# Reading an antibody interface with a coral proteinase inhibitor

How does an antibody grip a loop-rich surface where lysines, aspartates and threonines mingle with hydrophobic side chains? That is the problem posed by this site on leukocyte cysteine proteinase inhibitor 1 from Acropora. All structures and binding effects here are computed, not measured.

Target: MHKVGGYSEEKKATEEVQHICDQVKSQAGAKAGTTFNKFEAISYRSQVVAGTNYIIKIDVGDTPLNYVHLYVYQSLPSVGSAPVVNDIKTGKKESAPLEPIN

Starting antibody Fv: VH: QVQLVQSGAEVKKPGASVKVSCKASGYTFTNHAAHWVRQAPGQGLEWVGWIVPDDGDTFYAQKFRGRVTMTRDTSISTAYMELSRLRSDDTAVYYCARDEIGAGFSRLIYWGRGTLVTVSS VL: QAVLTQPPSVSGAPGQRVTISCTGSSSTIGAGTSVHWYQQLPGTAPKLLIYGNNKRHSGVPDRFSGSKSGTSASLAITGLQAEDEADYYCQSYDSKTKEYVFGGGTQLTVL

Predicted complex (target, then binder):
């Protein structure tokens, strides 16, 4: 059983991470109370569970307050369910560290 | 419901400083930058700067750099703007407003009622 | 001198159409940043009308509309009503200075 906060170090976003973001973009927007246009993953941290928990830094715009931190759960492929947004934190700068939320 | 409650009117002499507060409620304070916007009597809106409550980072309009300081206290969900070396042309209503993230741009939906700062000798 | 230029005043009779222009530069509106429009009634804080160039904020009547082209934006008000008498501000972002910027404001009078 992984510990709370047992996330990897921050890594550059991959095509797989961007694909997860694309799948949950409207769910993320609903949770943030907005509609996102730009939604480009920059970096992430991951934690192995029964599936994977992600914390993803996403560039959502063209102003200096244009980053969000998205908290996503992706089940194992054998389960086959769509990724789920657990939380979103907005109003972030690029340099803001990705912090676990429990 | 989102509310931004600002401190009361201030009267100051030239050369003094003023510190205006903006207490937030009804939302997660650290998830939204706060903007400060001022309006001199009979004049237009003028952007002063923003603060990110999560880490306290700030950015100020060039015009105010060196005279303005924005801070916050996350334990009471309150943002502050301090303007020093006041001049008579700093007389204005000072508004706080919450940054609304979406589509890569800031829009200001929630505003405080404003704080009148009068600078006179 | 405002970074975004608006006419100081416009007027119209009830039922008419008026437009309010907002002219920026290559680093503001021309850089592809969004334009927002605010209405300010006397003694009150500004209220958002239009965001993202052409989207109406919740509760804003459809007689208000916005558009953007090149380095300029426009607010149109059709079916003008007495309650539309107010000051109107455009707002955008200057990618060169990294500042949020307002137009100088337009006083709309309904005759």
């Amino acid at each position: 059983m992984h510990k709370v906060g047992g996330y990897s170090e921050e890594k550059k976003a991959t095509e797989e991470v961007q694909h997860i973001c694309d799948q949950v973009k409207s769910q993320a927007g609903a949770k943030a109370g907005t509609t996102f246009n730009k939604f480009e993953a920059i970096s992430y941290r991951s934690q192995v569970v029964a599936g994977t928990n992600y914390i993803i830094k996403i560039d959502v715009g063209d102003t200096p307050l244009n980053y969000v931190h998205l908290y996503v759960y992706q089940s194992l492929p054998s389960v086959g369910s769509a990724p789920v947004v657990n939380d979103i934190k907005t109003g972030k700068k690029e340099s803001a560290p990705l912090e676990p939320i429990n | 419901q989102v509310q931004l409650v600002q401190s009361g009117a201030e009267v100051k002499k030239p050369g003094a400083s003023v510190k205006v507060s903006c207490k937030a409620s009804g939302y997660t304070f650290t998830n939204h930058a706060a903007h400060w916007v001022r309006q001199a009597p009979g004049q237009g809106l003028e952007w002063v700067g923003w603060i990110v409550p999560d880490d306290g980072d700030t950015f100020y309009a060039q015009k105010f750099r060196g005279r303005v300081t924005m801070t916050r206290d996350t334990s009471i969900s309150t943002a502050y703007m301090e303007l020093s070396r006041l001049r008579s042309d700093d007389t204005a209503v000072y508004y706080c407003a919450r940054d609304e993230i979406g589509a890569g741009f800031s829009r200001l939906i929630y505003w405080g009622r404003g704080t009148l700062v009068t600078v006179s000798s | 001198q405002a970074v975004l230029t608006q006419p100081p005043s416009v007027s119209g009779a009830p039922g008419q159409r008026v437009t309010i222009s907002c002219t920026g530069s290559s680093s503001t509106i021309g850089a592809g940043t969004s334009v927002h429009w605010y209405q300010q009634l006397p003694g009150t804080a500004p209220k958002l009308l239009i965001y993202g160039n052409n989207k109406r904020h919740s509760g804003v009547p459809d007689r208000f509309s916005g558009s953007k082209s090149g380095t300029s934006a426009s607010l149109a008000i059709t079916g003008l009503q007495a309650e539309d008498e107010a000051d109107y501000y455009c707002q955008s972002y200057d990618s060169k200075t990294k500042e949020y910027v307002f137009g100088g404001g337009t006083q709309l009078t309904v005759l």

HC and LC mark the antibody's heavy and light chains, each numbered sequentially; unmarked residues belong to the target. Each round edits the incumbent, the best design so far.

## Round 1: HC D57G, HC A103V, LC Y93L

HC Asp57 forms a salt bridge with Lys93, HC Ala103 pairs backbones with Thr35, and LC Tyr93 rests against Thr63 and Pro64. Are these edits favourable or unfavourable for binding?

Result: Predicted unfavourable. No reliable pose emerges, and no single edit can be blamed.

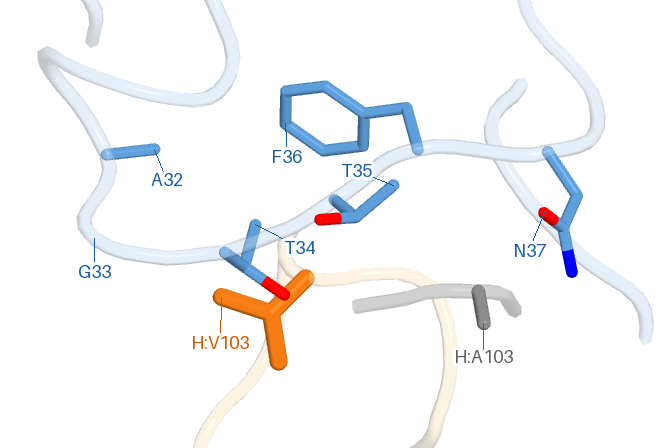
HC A103V overlaid on the earlier pose near Thr35 and Phe36, with the old side chain gray, the new orange and the target blue. The close-ups each come from a single predicted structure, whose polar contacts are dashed; some don't hold up in repeat predictions, and the text doesn't count them.

## Round 2: HC D57T

HC Asp57 pairs with Lys93. Does threonine there compromise recognition?

Result: Yes, predicted recognition is compromised. The pose is uncertain, but losing the charge that complements the lysine is a likely cause.

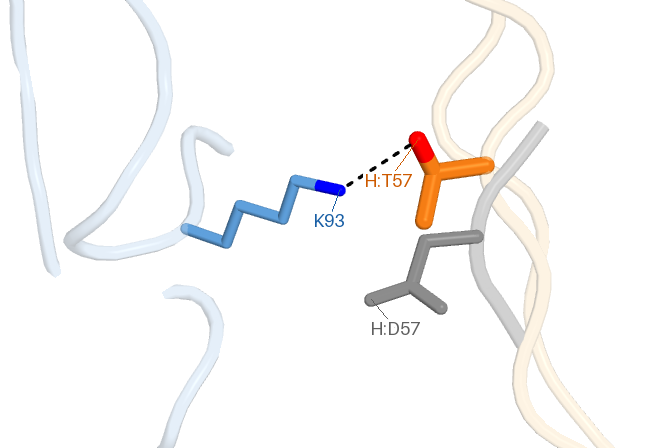
HC D57T beside Lys93.

## Round 3: HC F105G

HC Phe105 only grazes Asp62 and Thr63. Is glycine an improvement or a regression?

Result: A predicted improvement, and the new incumbent. Glycine makes no lasting contact, so the gain may come from removing a hydrophobic ring beside polar residues, or from freeing the loop.

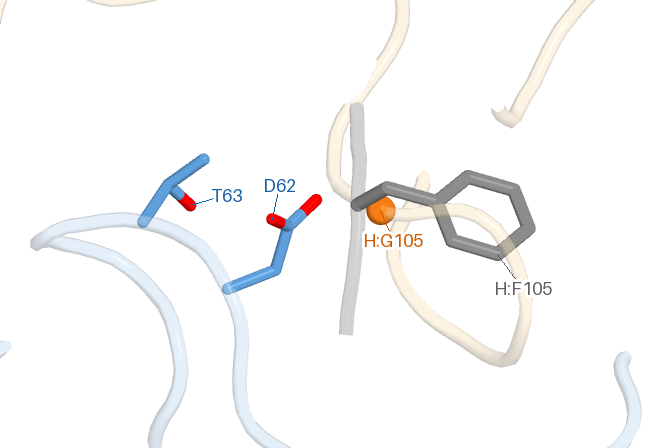
HC F105G near Asp62 and Thr63.

## Round 4: HC E100L, LC S34N

Neither HC Glu100 nor LC Ser34 holds a steady target contact. Are these edits favourable or unfavourable?

Result: Strongly favourable in the prediction; both carry forward. HC Leu100 lies against Thr34, LC Asn34 brushes Asp62, and HC Asp55 gains a salt bridge to Lys92. Leucine plausibly suits the threonine's methyl group, though neither edit is tested alone.

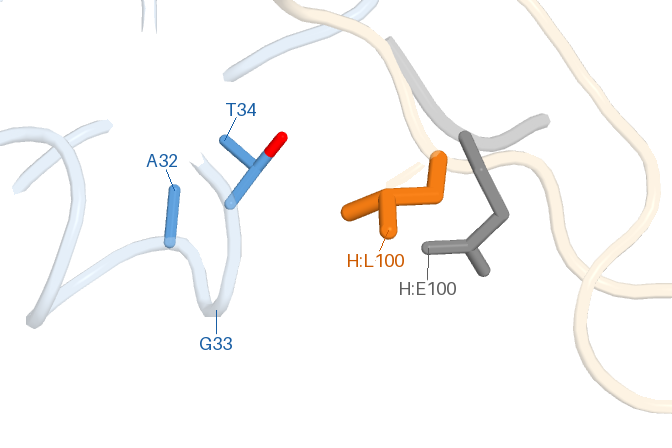
HC E100L near Ala32, Gly33 and Thr34.

## Round 5: HC H32Y, V52I, A103S

HC His32 contacts Ala32 and hydrogen-bonds to Thr90. HC Val52 skims Leu65 and Gly91, while HC Ala103 pairs backbones with Thr35 and leans on Phe36. Do the edits compromise recognition?

Result: No, predicted recognition improves, and this becomes the incumbent. HC Tyr32 hydrogen-bonds to the Ala32 backbone, HC Ile52 stays in light contact, and HC Ser103 keeps Thr35 while bonding to Asn37. HC Asn31 gains a bond to Lys89, though HC Asp55 loses its bridge. The new hydrogen bonds may explain the gain, but credit cannot be divided.

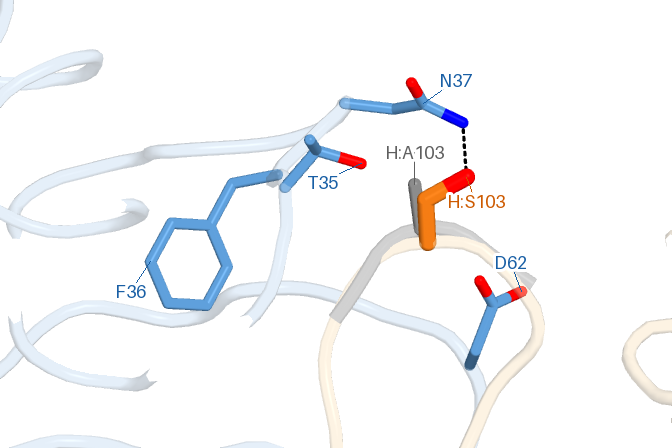
HC A103S near Thr35, Phe36 and Asn37.

## Round 6: HC I101P, G104L, G105L

HC Ile101 bonds through its backbone to Thr34 and rests on Thr90; both glycines graze Asp62. Is this variant an improvement or a regression?

Result: A predicted regression. Proline adds Phe36, the leucines reach Gly61 and, faintly, Thr63, and HC Arg107 bonds to Thr34. However, HC Ser103 releases Thr35 and Asn37, perhaps because the stiffer, bulkier loop sits differently.

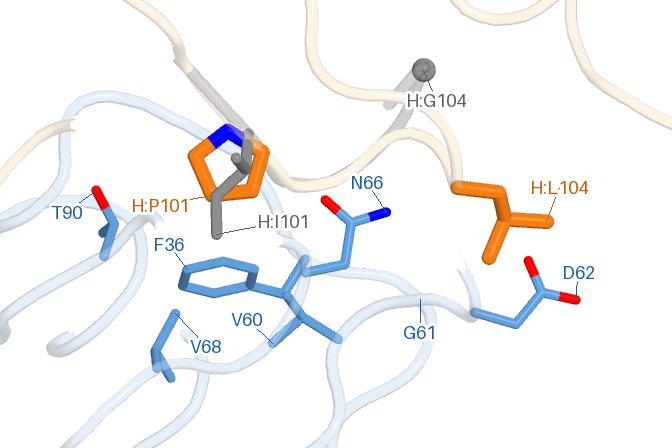
HC I101P and G104L near Phe36, Gly61, Asp62 and Thr90.

## Round 7: HC D54I, L100V, S103R

HC Asp54 forms salt bridges with Lys89 and Lys92, HC Leu100 meets Thr34, and HC Ser103 bonds to Thr35 and Asn37. Are the replacements favourable or unfavourable?

Result: Computed to be strongly unfavourable. There is no dependable pose to inspect; removing the lysines' acidic partner is one plausible cause.

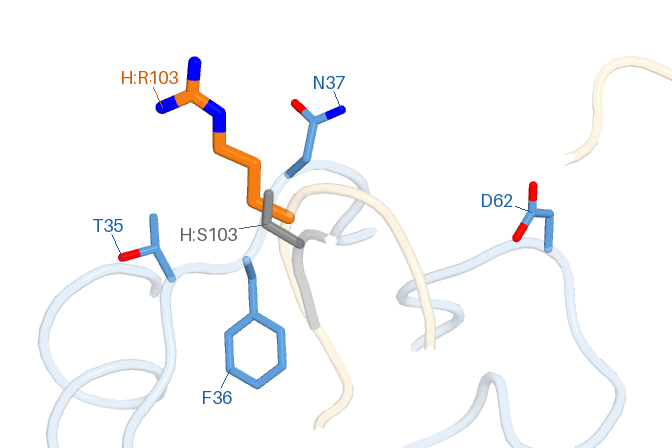
HC S103R near Thr35, Asn37 and Asp62.

## Round 8: HC N31D, Y32K

HC Asn31 hydrogen-bonds to Asp87, Ile88, Lys89 and Thr90, and HC Tyr32 to the Ala32 backbone. Do these edits compromise recognition?

Result: Yes, predicted recognition suffers greatly. HC Lys32 keeps the Ala32 bond, but HC Asp31 holds only Thr90 and sits near Asp87, suggesting repulsion between the acids.

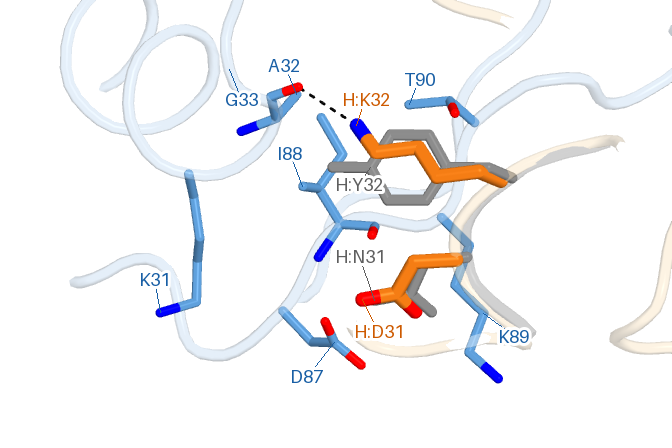
HC N31D and Y32K near Ala32, Asp87 and Thr90.

## Round 9: HC Y32D

HC Tyr32 reaches the Ala32 backbone. Is aspartate an improvement or a regression?

Result: A large predicted regression. Aspartate bonds to Thr90 instead, HC Asn31 loses its bonds to Asp87 and Lys89, and HC Asp54 no longer packs against Lys89. The short acid seems to unsettle its neighbours.

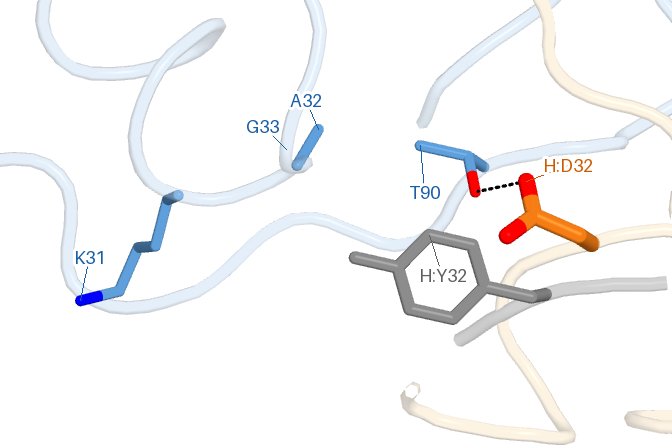
HC Y32D near Ala32 and Thr90.

## Round 10: LC Y100H

LC Tyr100 lies against Pro64. Is histidine favourable or unfavourable for binding?

Result: Predicted unfavourable. Histidine still meets Pro64, and HC Tyr32 adds packing against Ala32, so the contacts do not explain the drop.

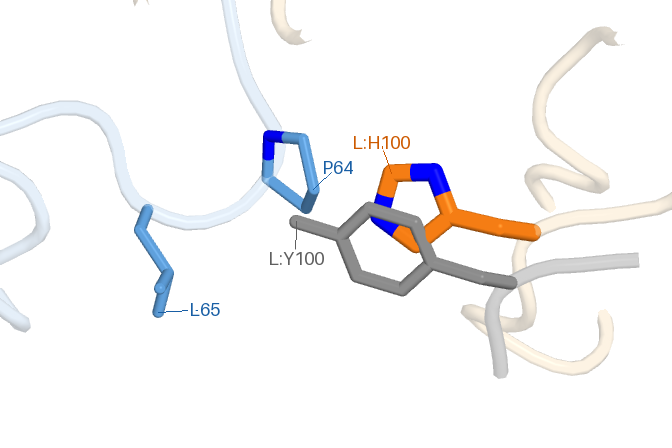
LC Y100H beside Pro64 and Leu65.

## Round 11: HC N31D

HC Asn31 bonds along the stretch from Asp87 to Thr90. Does swapping its amide for an acid compromise recognition?

Result: Yes, severely, in the model. Aspartate keeps Thr90 and forms a salt bridge with Lys89, but loses the Asp87 and Ile88 bonds. Its side chain cannot donate hydrogen bonds, and that, with like charge near Asp87, probably outweighs the bridge.

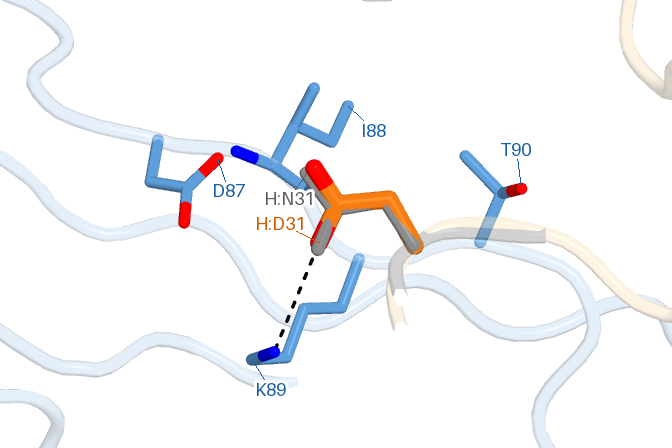
HC N31D beside Asp87, Ile88, Lys89 and Thr90.

## Round 12: HC Y32W, D99G, S103D

HC Tyr32 bonds to Ala32, HC Asp99 brushes Leu65, and HC Ser103 holds Thr35 and Asn37. Is this variant an improvement or a regression?

Result: A large computed regression. Tryptophan rests on Ala32 and Thr90 without the hydrogen bond, glycine has no steady contact, and HC Asp103 keeps serine's partners. The contacts leave a loss this large mostly unexplained.

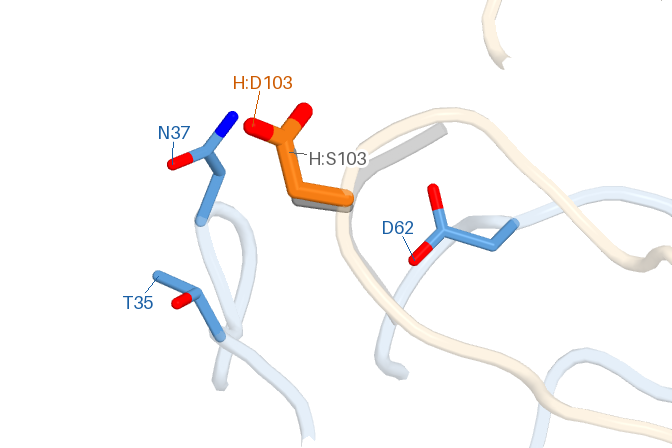
HC S103D near Thr35, Asn37 and Asp62.

## Round 13: HC N31D, L100G

HC Asn31 engages Asp87 through Thr90, and HC Leu100 covers Thr34. Are these edits favourable or unfavourable?

Result: Predicted strongly unfavourable. The pose shifts, HC Asp31 merely grazes Thr90, and glycine loses Thr34. HC Tyr32 loses its Ala32 bond and HC Asp54 its hold on Lys89. New contacts, including a bridge from HC Asp55 to Lys93, apparently cannot compensate.

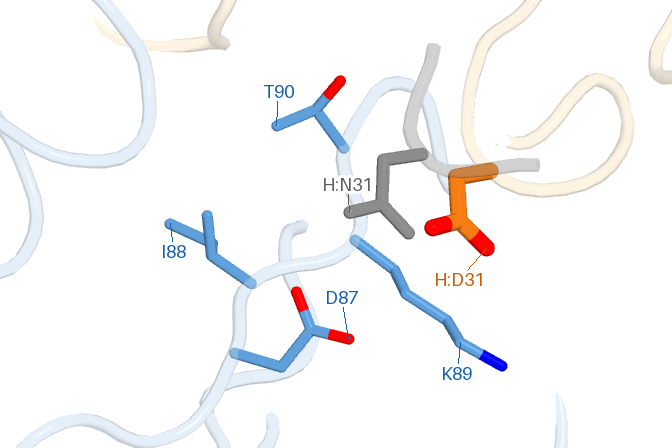
HC N31D near Asp87, Lys89 and Thr90.

## Round 14: HC N31E, Y32D, I101S

HC Asn31 bonds to Asp87 through Thr90, HC Tyr32 reaches Ala32, and HC Ile101 contacts Thr34 and Thr90. Do the edits compromise recognition?

Result: Yes, predicted recognition falls sharply. No trustworthy pose results, though rounds 9 and 11 cast suspicion on the acids.

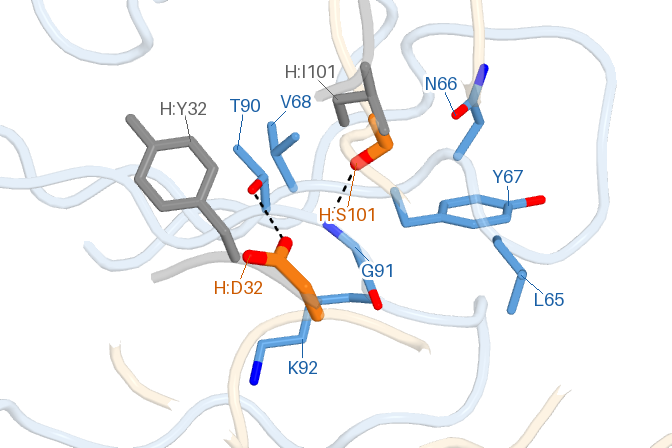
HC I101S and Y32D with Leu65, Tyr67, Thr90 and Lys92.

## Round 15: HC A33V, I101W

HC Ala33 skims Leu65, Thr90 and Gly91; HC Ile101 bonds to Thr34 and rests on Thr90. Is enlarging both an improvement or a regression?

Result: A large predicted regression. Both new side chains press against Leu65 and Gly91. Tryptophan keeps Thr34 and bonds to the Pro64 and Leu65 backbones, but leaves Thr90. Crowding is possible, though the contacts give no clear explanation.

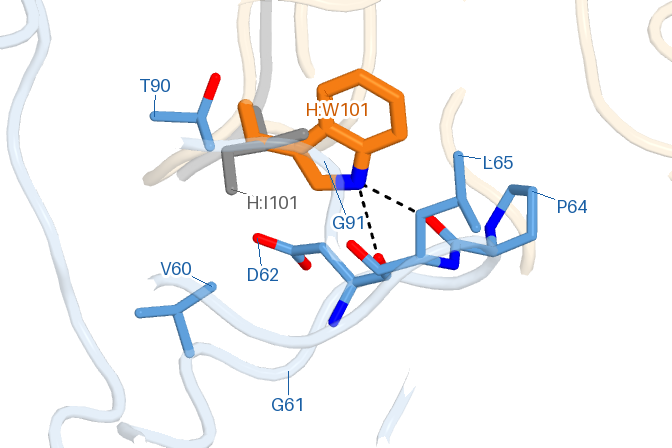
HC I101W near Pro64, Leu65, Thr90 and Gly91.

## What this target wants

The round 5 design is the overall best, with a confidently modelled interface and far better predicted binding than the start. It carries HC H32Y, V52I, E100L, A103S and F105G, plus LC S34N.

Final design: VH: QVQLVQSGAEVKKPGASVKVSCKASGYTFTNYAAHWVRQAPGQGLEWVGWIIPDDGDTFYAQKFRGRVTMTRDTSISTAYMELSRLRSDDTAVYYCARDLIGSGGSRLIYWGRGTLVTVSS VL: QAVLTQPPSVSGAPGQRVTISCTGSSSTIGAGTNVHWYQQLPGTAPKLLIYGNNKRHSGVPDRFSGSKSGTSASLAITGLQAEDEADYYCQSYDSKTKEYVFGGGTQLTVL

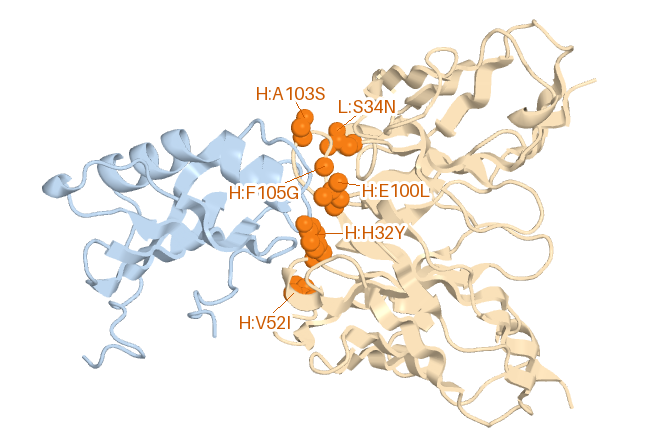
The final complex, with the target pale blue, the binder pale orange and side chains changed from the start as orange spheres.

The predictions favour a neutral amide at HC 31 facing Asp87 through Thr90, with HC Tyr32 reaching the Ala32 backbone. They favour acids at HC 54, opposite Lys89 and Lys92, and HC 57, opposite Lys93. Aromatic rings cover the hydrophobic patch: HC Trp50 on Leu65, and LC Tyr93 and LC Tyr100 on Pro64.

In HC CDR3, they favour glycine at 105 and, on evidence from combined edits, aliphatic side chains at 100 and 101, serine at 103 and glycine at 104. They argue against acids at HC 31 or 32, removing the HC 57 charge, histidine at LC 100, and extra bulk at HC 101, 104 or 105, even when it adds contacts.